# Tuning a minibinder against janus-B

The target is the metazoan sex-regulated protein janus-B.

Target sequence: MASLSTIKDVDIDPSGVFKYILIEATDKATRESKMIVRGYGKCPYHADILDSVKEKETKDSKFKCVGGGRINHDNDNKKILVYGYSVGYGKADHQITVDILKKDYPEYKIEFSDEGY

Starting minibinder: MSPAERIVKIYLEGLAESTRNLVKKLIRMLNSGEGVTIEDIIRTIRDFLIIELDNIEELVYTLERERRKAQ

Here is the predicted structure of the unmutated complex.
């Protein structure tokens, strides 16, 4: 079974402001990789998000956090803002995150900010 | 450098950048002259401080998590 195809590109809360991480998922057998986005309000810290991903996802892949930040998911206005950084993992390349999110939210206005928090 | 020192360095770099961005935003608001109220300015500062409190909490959590690994 191809493990990367079973891993969602995006799994984020349906609304609200929450922490997120950008993850490089690598198939251990094929060494193919892709970037995935994970973010949940129930996770108070970025490391908790990575722990959750490693616990829930297939063991046929490895998961490396390549940075983090926050997402403001305003589903009422169909807007997503990606910003901030992770104290433990550093700032994600938010352009990568935005490009990934656009595939799952094609009618949203999705932006990132290097300004603010 | 130690893992703890790296964590603190990442935090300090993020705080410095966030603070510079706050100041830039406040200057733009004050120079705009387009209906920016005192409440808008206060809200901007308050939003920044709420996030930075959360970052400090995460710093402590991250350092404690690293300390446990050394045990």
């Amino acid at each position: 079974m191809a493990s990367l195809s079973t891993i969602k590109d995006v799994d984020i809360d349906p609304s609200g402001v929450f922490k997120y991480i950008l993850i490089e998922a690598t198939d251990k057998a094929t060494r193919e990789s892709k970037m995935i986005v994970r973010g949940y309000g129930k996770c108070p810290y970025h490391a908790d998000i990575l722990d959750s991903v490693k616990e829930k996802e297939t063991k046929d892949s490895k998961f490396k956090c390549v940075g983090g930040g926050r997402i403001n998911h305003d589903n009422d206005n169909k807007k997503i803002l990606v910003y901030g950084y992770s104290v433990g993992y550093g700032k994600a390349d938010h352009q990568i995150t935005v490009d990934i999110l656009k595939k799952d939210y094609p009618e949203y206005k999705i932006e990132f900010s290097d300004e603010g928090y | 450098m130690s893992p703890a020192e790296r964590i603190v360095k990442i935090y300090l770099e993020g705080l410095a950048e966030s603070t510079r961005n706050l100041v830039k935003k406040l200057i733009r608001m004050l120079n705009s002259g387009e209906g920016v109220t005192i409440e808008d300015i206060i809200r901007t500062i308050r939003d920044f401080l709420i996030i930075e409190l959360d970052n400090i909490e995460e710093l402590v959590y991250t350092l404690e998590r690293e300390r446990r690994k050394a045990q």

Every structure and outcome here comes from computation, and no binding has been measured.

## Round 1: S18Q

Problem: What happens when serine 18, in the binder's first helix, becomes glutamine?

Solution: S18Q is computed to be favorable and becomes the baseline. Serine only grazes target Y85, G116 and Y117, whereas the longer glutamine packs against Y117. Binder E52 gains a hydrogen bond to Y117, and binder N55 switches its bond from Y85 to Y117. Fuller engagement of this tyrosine plausibly explains the gain.

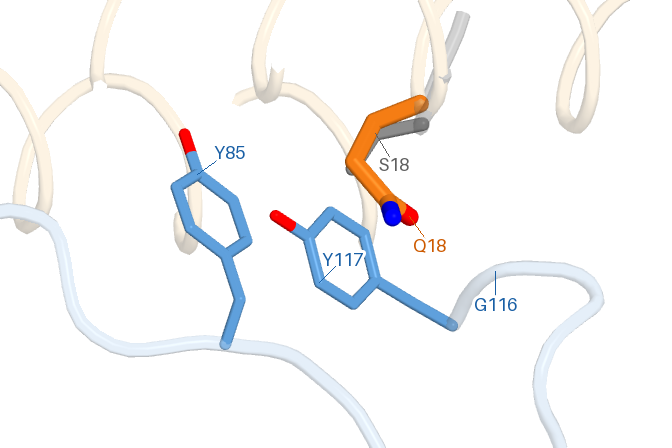
S18Q beside target Y85, G116 and Y117, with the old side chain gray, the new one orange and target residues blue. Dashes in these pictures mark polar contacts in a single prediction; the text goes by what most predictions agree on, which may be fewer bonds.

## Round 2: F48W, I51L, Y61Q

Problem: How does the binder's second helix respond to F48W, I51L and Y61Q together?

Solution: Predicted affinity falls sharply. W48 and L51 still rest against target Y117, and Q61 against target Y45, but the hydrogen bond from position 61 to target D48 disappears, as does binder N55's bond to Y117. A new bond from binder E57 to Y45 apparently cannot compensate. No single replacement can be blamed.

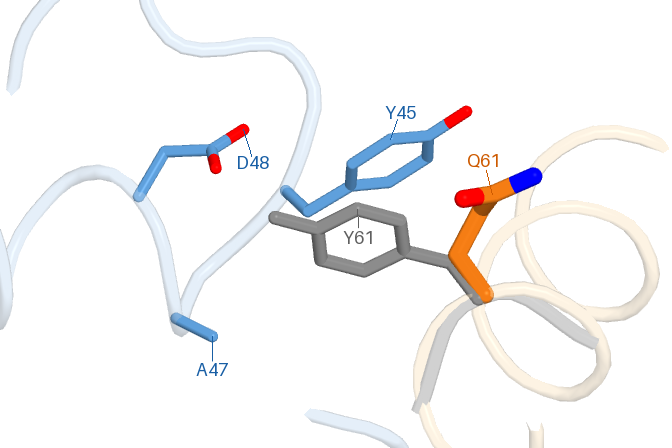
Y61Q with target Y45, A47 and D48.

## Round 3: E52L

Problem: Can leucine stand in for glutamate 52 in the binder's second helix?

Solution: With E52L, the modelled interface deteriorates greatly. Glutamate hydrogen-bonds to target Y117, while leucine has no polar group to offer and finds no lasting contact. Losing that bond may contribute, even though binder I10 gains packing on target Y85 and V87.

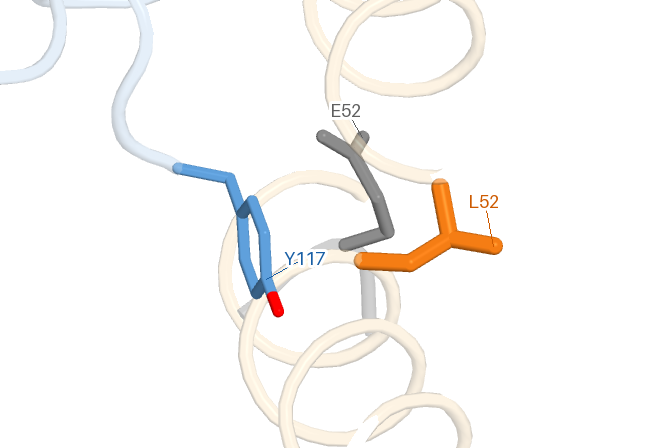
E52L with target Y117.

## Round 4: E57K

Problem: What does a charge reversal, E57K, do in the binder's second helix?

Solution: Predicted affinity falls. Both side chains merely brush target Y45. The differences lie elsewhere: binder E52 and N55 lose their hydrogen bonds to target Y117, and binder N21 trades packing on target G116 for a bond to the E115 backbone. The effect seems indirect.

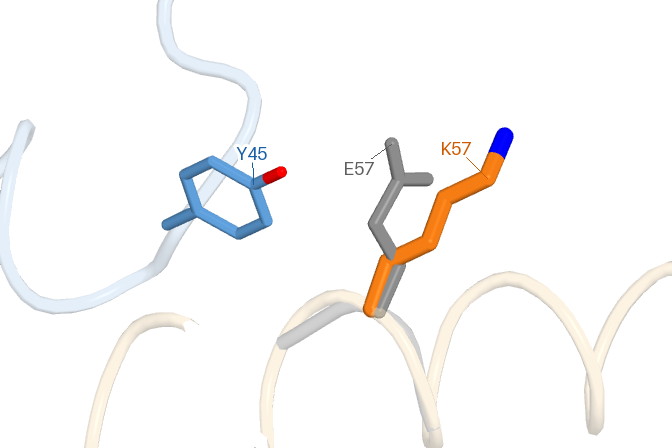
E57K with target Y45.

## Round 5: E34K

Problem: What about the same reversal in the binder's loop, E34K?

Solution: Predicted affinity is essentially unchanged, and the baseline keeps E34. Neither residue makes sustained contact with the target, which probably explains why either charge is tolerated.

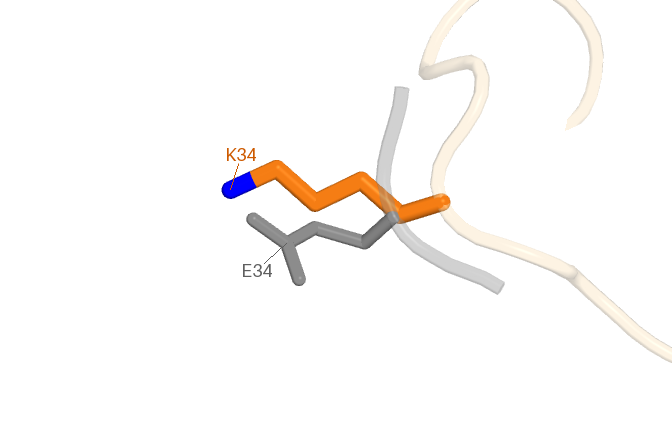
E34K, with no target residue near enough to draw.

## Round 6: L15S, Q18A, I51D

Problem: What follows from L15S and Q18A in the binder's first helix, with I51D in its second?

Solution: The combination is computed to be strongly unfavorable. S15, like the leucine, only skims target Y85. A18 no longer reaches target Y117, and D51 leaves that ring for target R70. Binder E52 and N55 lose their bonds to Y117 too. Although aspartate suits an arginine neighbor, uncovering the tyrosine probably costs more.

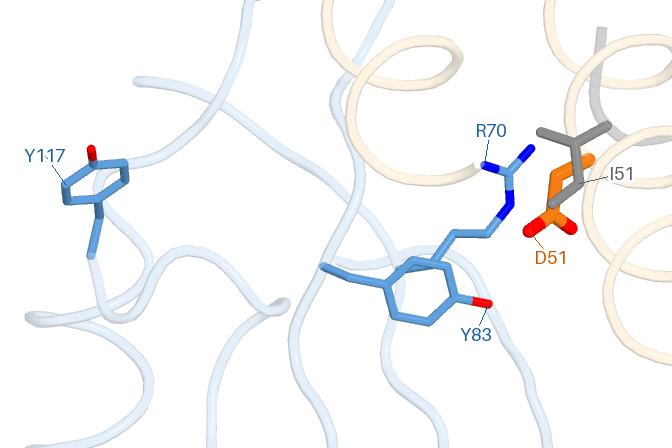
I51D with target R70, Y83 and Y117.

## Round 7: Q18R, E34S, Y61H

Problem: How do Q18R, the loop replacement E34S and Y61H fare together?

Solution: The modelled interface deteriorates markedly. R18 packs on target Y85 and Y117, but the bonds from binder E52 and N55 to Y117 vanish. S34 stays clear of the target. H61 keeps the packing on target Y45 yet lacks the bond to D48, perhaps because histidine is shorter than tyrosine. Either loss could matter.

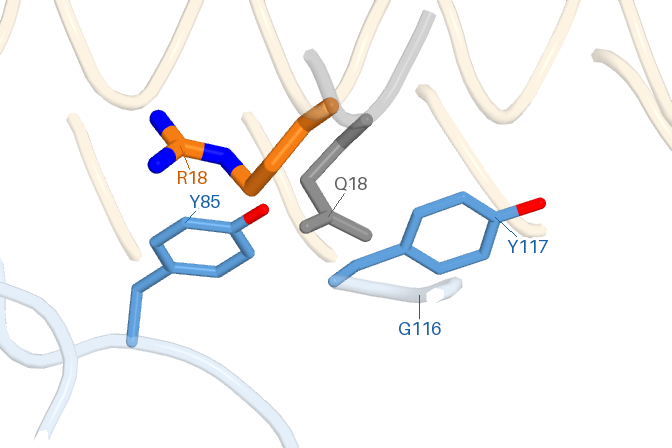
Q18R with target Y85, G116 and Y117.

## Round 8: I56A, E57K, T62S

Problem: What comes of combining I56A, E57K and T62S in the binder's second helix?

Solution: Predicted affinity rises, and all three enter the baseline. Position 56 remains out of contact, while 57 and 62 still just graze target Y45 and G88, respectively. Binder I10, however, now packs on target Y85 and V87, so the smaller side chains may let the helices settle differently. E57K is unfavorable alone, a reminder that a group's result need not describe each member.

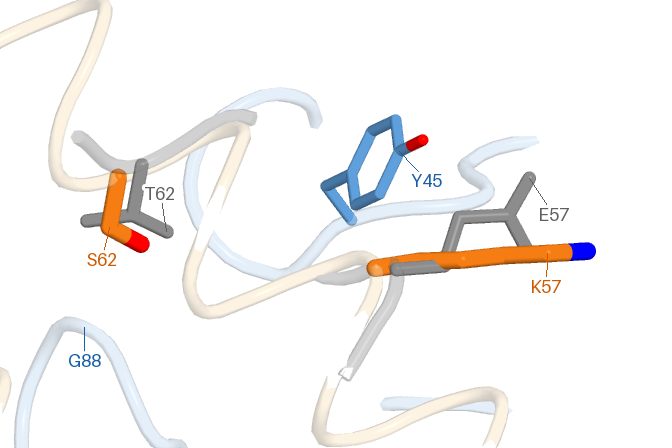
E57K and T62S with target Y45 and G88.

## Round 9: L15A, V36A, D40E

Problem: What is the effect of L15A in the binder's first helix, V36A in its loop and D40E in its second helix?

Solution: This set is computed to be unfavorable. Position 15 stays at the fringe of target Y85, and the others remain off the interface. Binder Q18 even gains a bond to the target's G116 backbone. Contacts do not explain the decline, though trimming hydrophobic side chains might loosen the binder's own fold.

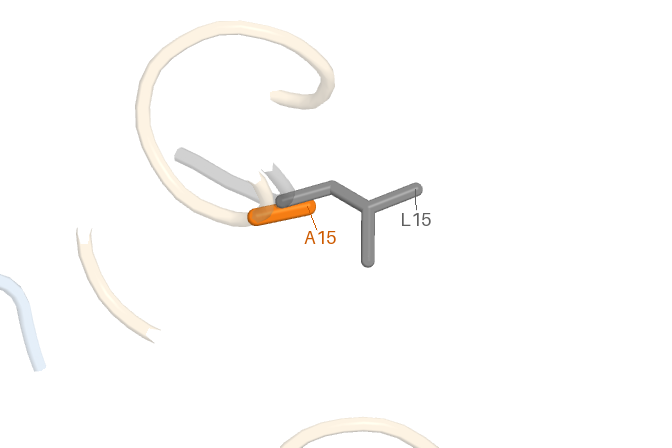
L15A, with no target residue close enough to show.

## Round 10: Q18K, D54N, L59F, R65M

Problem: How does the binder handle Q18K in its first helix and D54N, L59F and R65M in its second?

Solution: Predicted affinity falls steeply, and the binder cannot be placed reliably, so its new contacts are unknown. In the baseline, Q18 packs on target Y117 and L59 on target V87. D54 forms salt bridges with target K19 and R70, and R65 with target D51. Neutral asparagine and methionine cannot form such bridges, a plausible part of the cost.

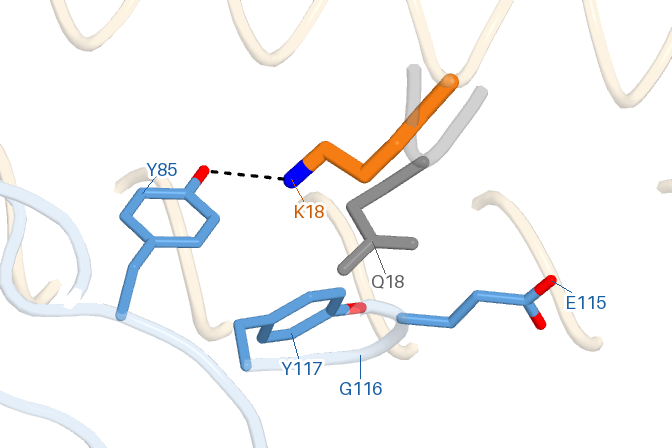
Q18K with target Y85, E115, G116 and Y117.

## Round 11: I50R

Problem: What does arginine do in place of isoleucine 50 in the binder's second helix?

Solution: I50R is computed to be unfavorable. Neither residue holds a contact with the target, so the interface offers no explanation. A long, charged side chain may suit the binder's own packing less well.

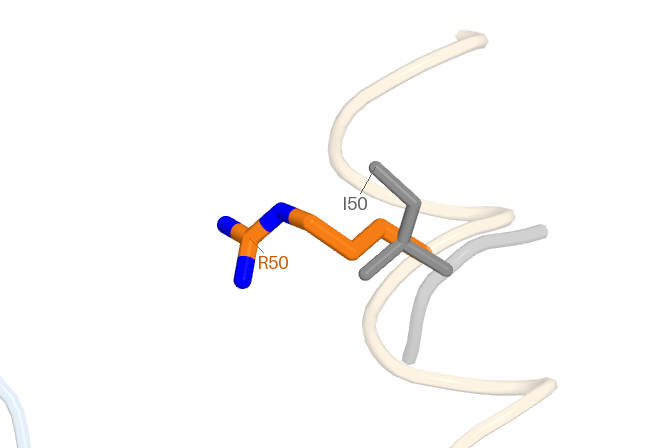
I50R, with no target residue within drawing range.

## Round 12: A4V, Q18N, R65K, R67K

Problem: Where do A4V and Q18N in the binder's first helix, plus R65K and R67K in its second, lead?

Solution: The modelled interface improves, and the baseline takes all four. N18 keeps the packing on target Y117 and adds a hydrogen bond to Y85, while binder E58 gains one to the target's V87 backbone. K65 still packs on target A47 but gives up the salt bridge to D51. Positions 4 and 67 stay out of contact. The new bonds may outweigh the lost bridge.

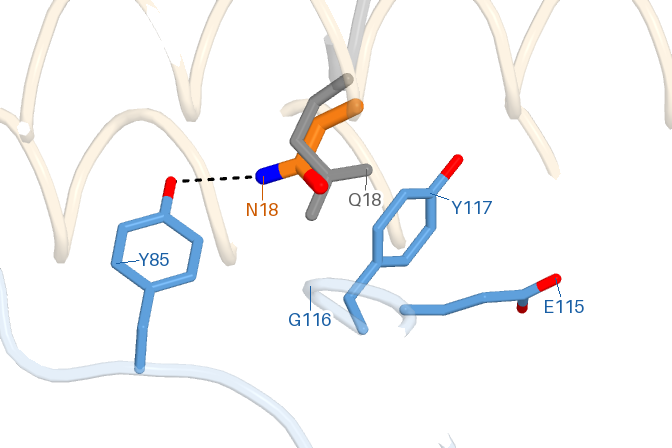
Q18N with target Y85, E115, G116 and Y117.

## Round 13: R20E

Problem: What happens when R20E reverses a charge in the binder's first helix?

Solution: Predicted affinity falls a long way. Position 20 has no stable target contact either before or after, although distant binder E58 loses its bond to the target's V87 backbone. Altered electrostatics could be involved, but the contacts hardly account for so large a drop.

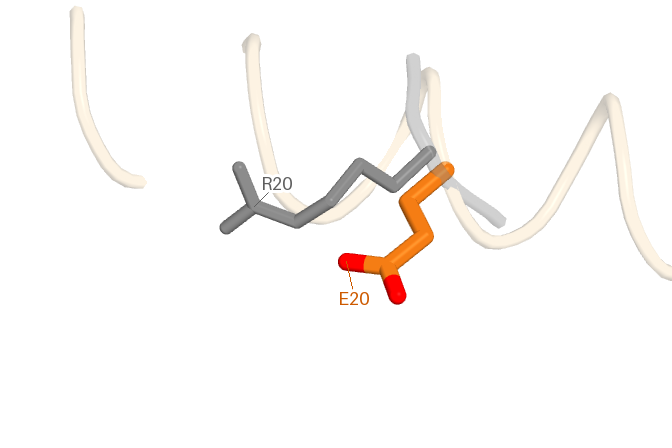
R20E, with no target residue near enough to appear.

## Round 14: N18Q

Problem: What if binder position 18 alone returns to glutamine?

Solution: N18Q is computed to be highly unfavorable. Glutamine still packs on target Y117, but bonds to that residue's backbone instead of to Y85. Binder E58 also loses its bond to the target's V87 backbone. This isolates position 18: glutamine outperforms serine earlier, yet here the shorter asparagine appears to place its amide better.

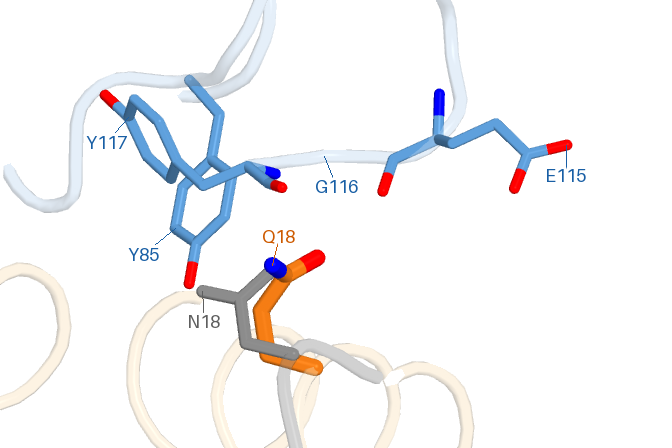
N18Q with target Y85, E115, G116 and Y117.

## Round 15: F48Y, E58N, Y61H, S62Y

Problem: How does the binder's second helix take F48Y, E58N, Y61H and S62Y?

Solution: Predicted affinity falls drastically, and no trustworthy binding arrangement emerges. In the baseline, E58 forms a salt bridge with target K19, hydrogen-bonds to H46 and the backbones of H46 and V87, and packs on Y45, H46 and V87. Shorter, neutral asparagine is unlikely to do all that. Still, the other replacements may contribute, since F48 packs on target Y117, Y61 bonds to D48 and S62 lies near G88.

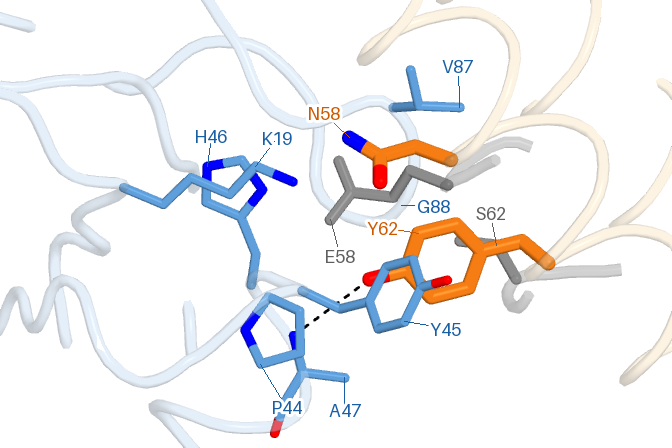
E58N and S62Y with target K19, P44, Y45, H46, A47, V87 and G88.

## Round 16: D54S, L59F, K65Y

Problem: What do D54S, L59F and K65Y do along the binder's second helix?

Solution: The modelled interface deteriorates severely. S54 hydrogen-bonds to target K19 and R70 but cannot pair with their charges as aspartate does. F59 stays against target V87, while Y65 leaves A47. Binder N18 and N55 both lose their bonds to target Y85. Lost charge pairing is one likely cause, and added bulk beside V87 is another.

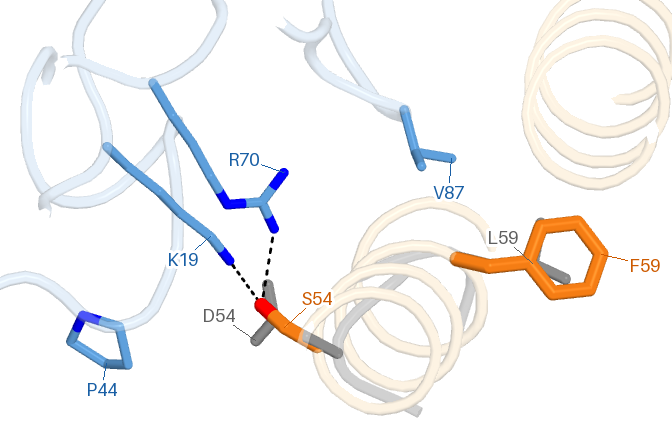
D54S and L59F with target K19, P44, R70 and V87.

## Round 17: I7T, L22F, F48Y, S62H

Problem: What results from I7T and L22F in the binder's first helix, with F48Y and S62H in its second?

Solution: Together they are computed to be very unfavorable. T7 only brushes target V87, and Y48 keeps the packing on Y117. F22 gains a backbone hydrogen bond to Y117, and H62 now presses on target G88. Meanwhile, binder N18 loses its bond to Y85, and E58 its bond to the V87 backbone. The added contacts may come at the expense of better ones.

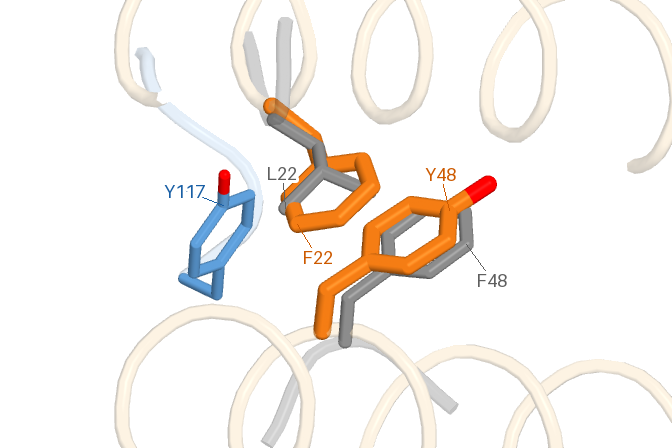
F48Y and L22F with target Y117.

## Round 18: I7F, K25M, I51V

Problem: How do I7F and K25M in the binder's first helix combine with I51V in its second?

Solution: Predicted affinity falls heavily. F7 and M25 turn glancing contacts into packing on target G88 and Y117, respectively, and V51 remains on Y117. Binder R28 gains a salt bridge to target E115. Yet binder N18 loses its bond to Y85 and N55 its packing on V87, suggesting that gains at the edges disturb the center.

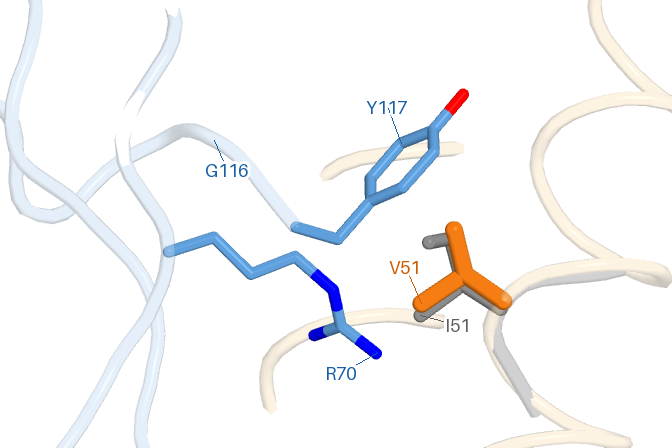
I51V with target R70, G116 and Y117.

## Round 19: Y11W

Problem: What does a larger ring, Y11W, do in the binder's first helix?

Solution: The modelled interface deteriorates substantially. Both rings pack on target V87, but with tryptophan, binder N18 loses its bond to Y85 and E58 its bond to the V87 backbone. The bulkier indole probably shifts the fit.

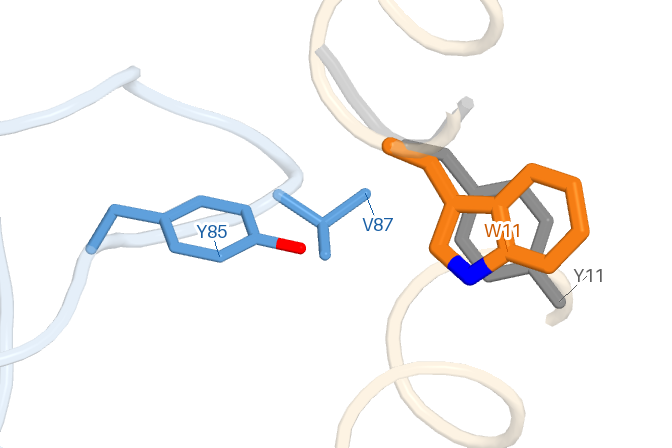
Y11W with target Y85 and V87.

## What janus-B wants from a binder

The best design overall is the baseline from round 12, carrying A4V, S18N, I56A, E57K, T62S, R65K and R67K. Its predicted affinity is far above that of the start, and its interface is modelled with confidence.

Final sequence: MSPVERIVKIYLEGLAENTRNLVKKLIRMLNSGEGVTIEDIIRTIRDFLIIELDNAKELVYSLEKEKRKAQ

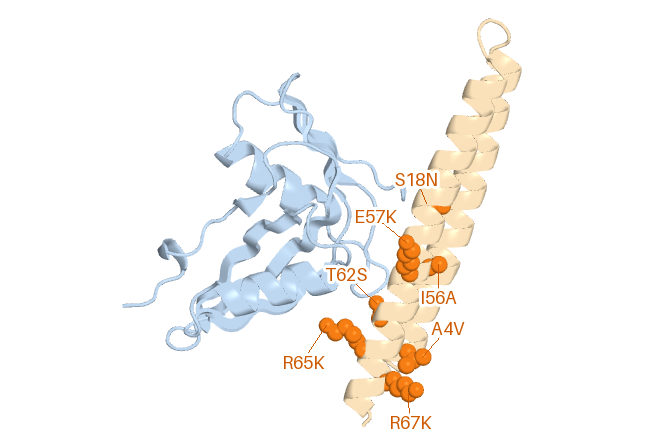
The final complex, with the target pale blue, the binder pale orange and side chains that differ from the start as orange spheres.

The predictions favor close-fitting hydrophobic cover on two target patches: binder I10, Y11 and L59 on V87, and binder F48 and I51 on Y117. Between these, they favor short amides, with binder N18 and N55 hydrogen-bonding to target Y85.

They also favor acidic residues facing the target's basic ones: binder D54 for K19 and R70, and E58 for K19, H46 and the nearby backbone. Binder Y61 supplies a ring for target Y45 and a hydroxyl for D48, while K65 rests on A47. Support for keeping 48, 51, 54, 58, 59 and 61 comes from contacts and grouped replacements, so their individual importance is less certain.

The predictions argue against tryptophan at binder position 11, glutamine in place of N18, leucine at 52, and extra packing that sacrifices the central hydrogen bonds. Even positions away from the target need care, since R20E and I50R each lower predicted affinity.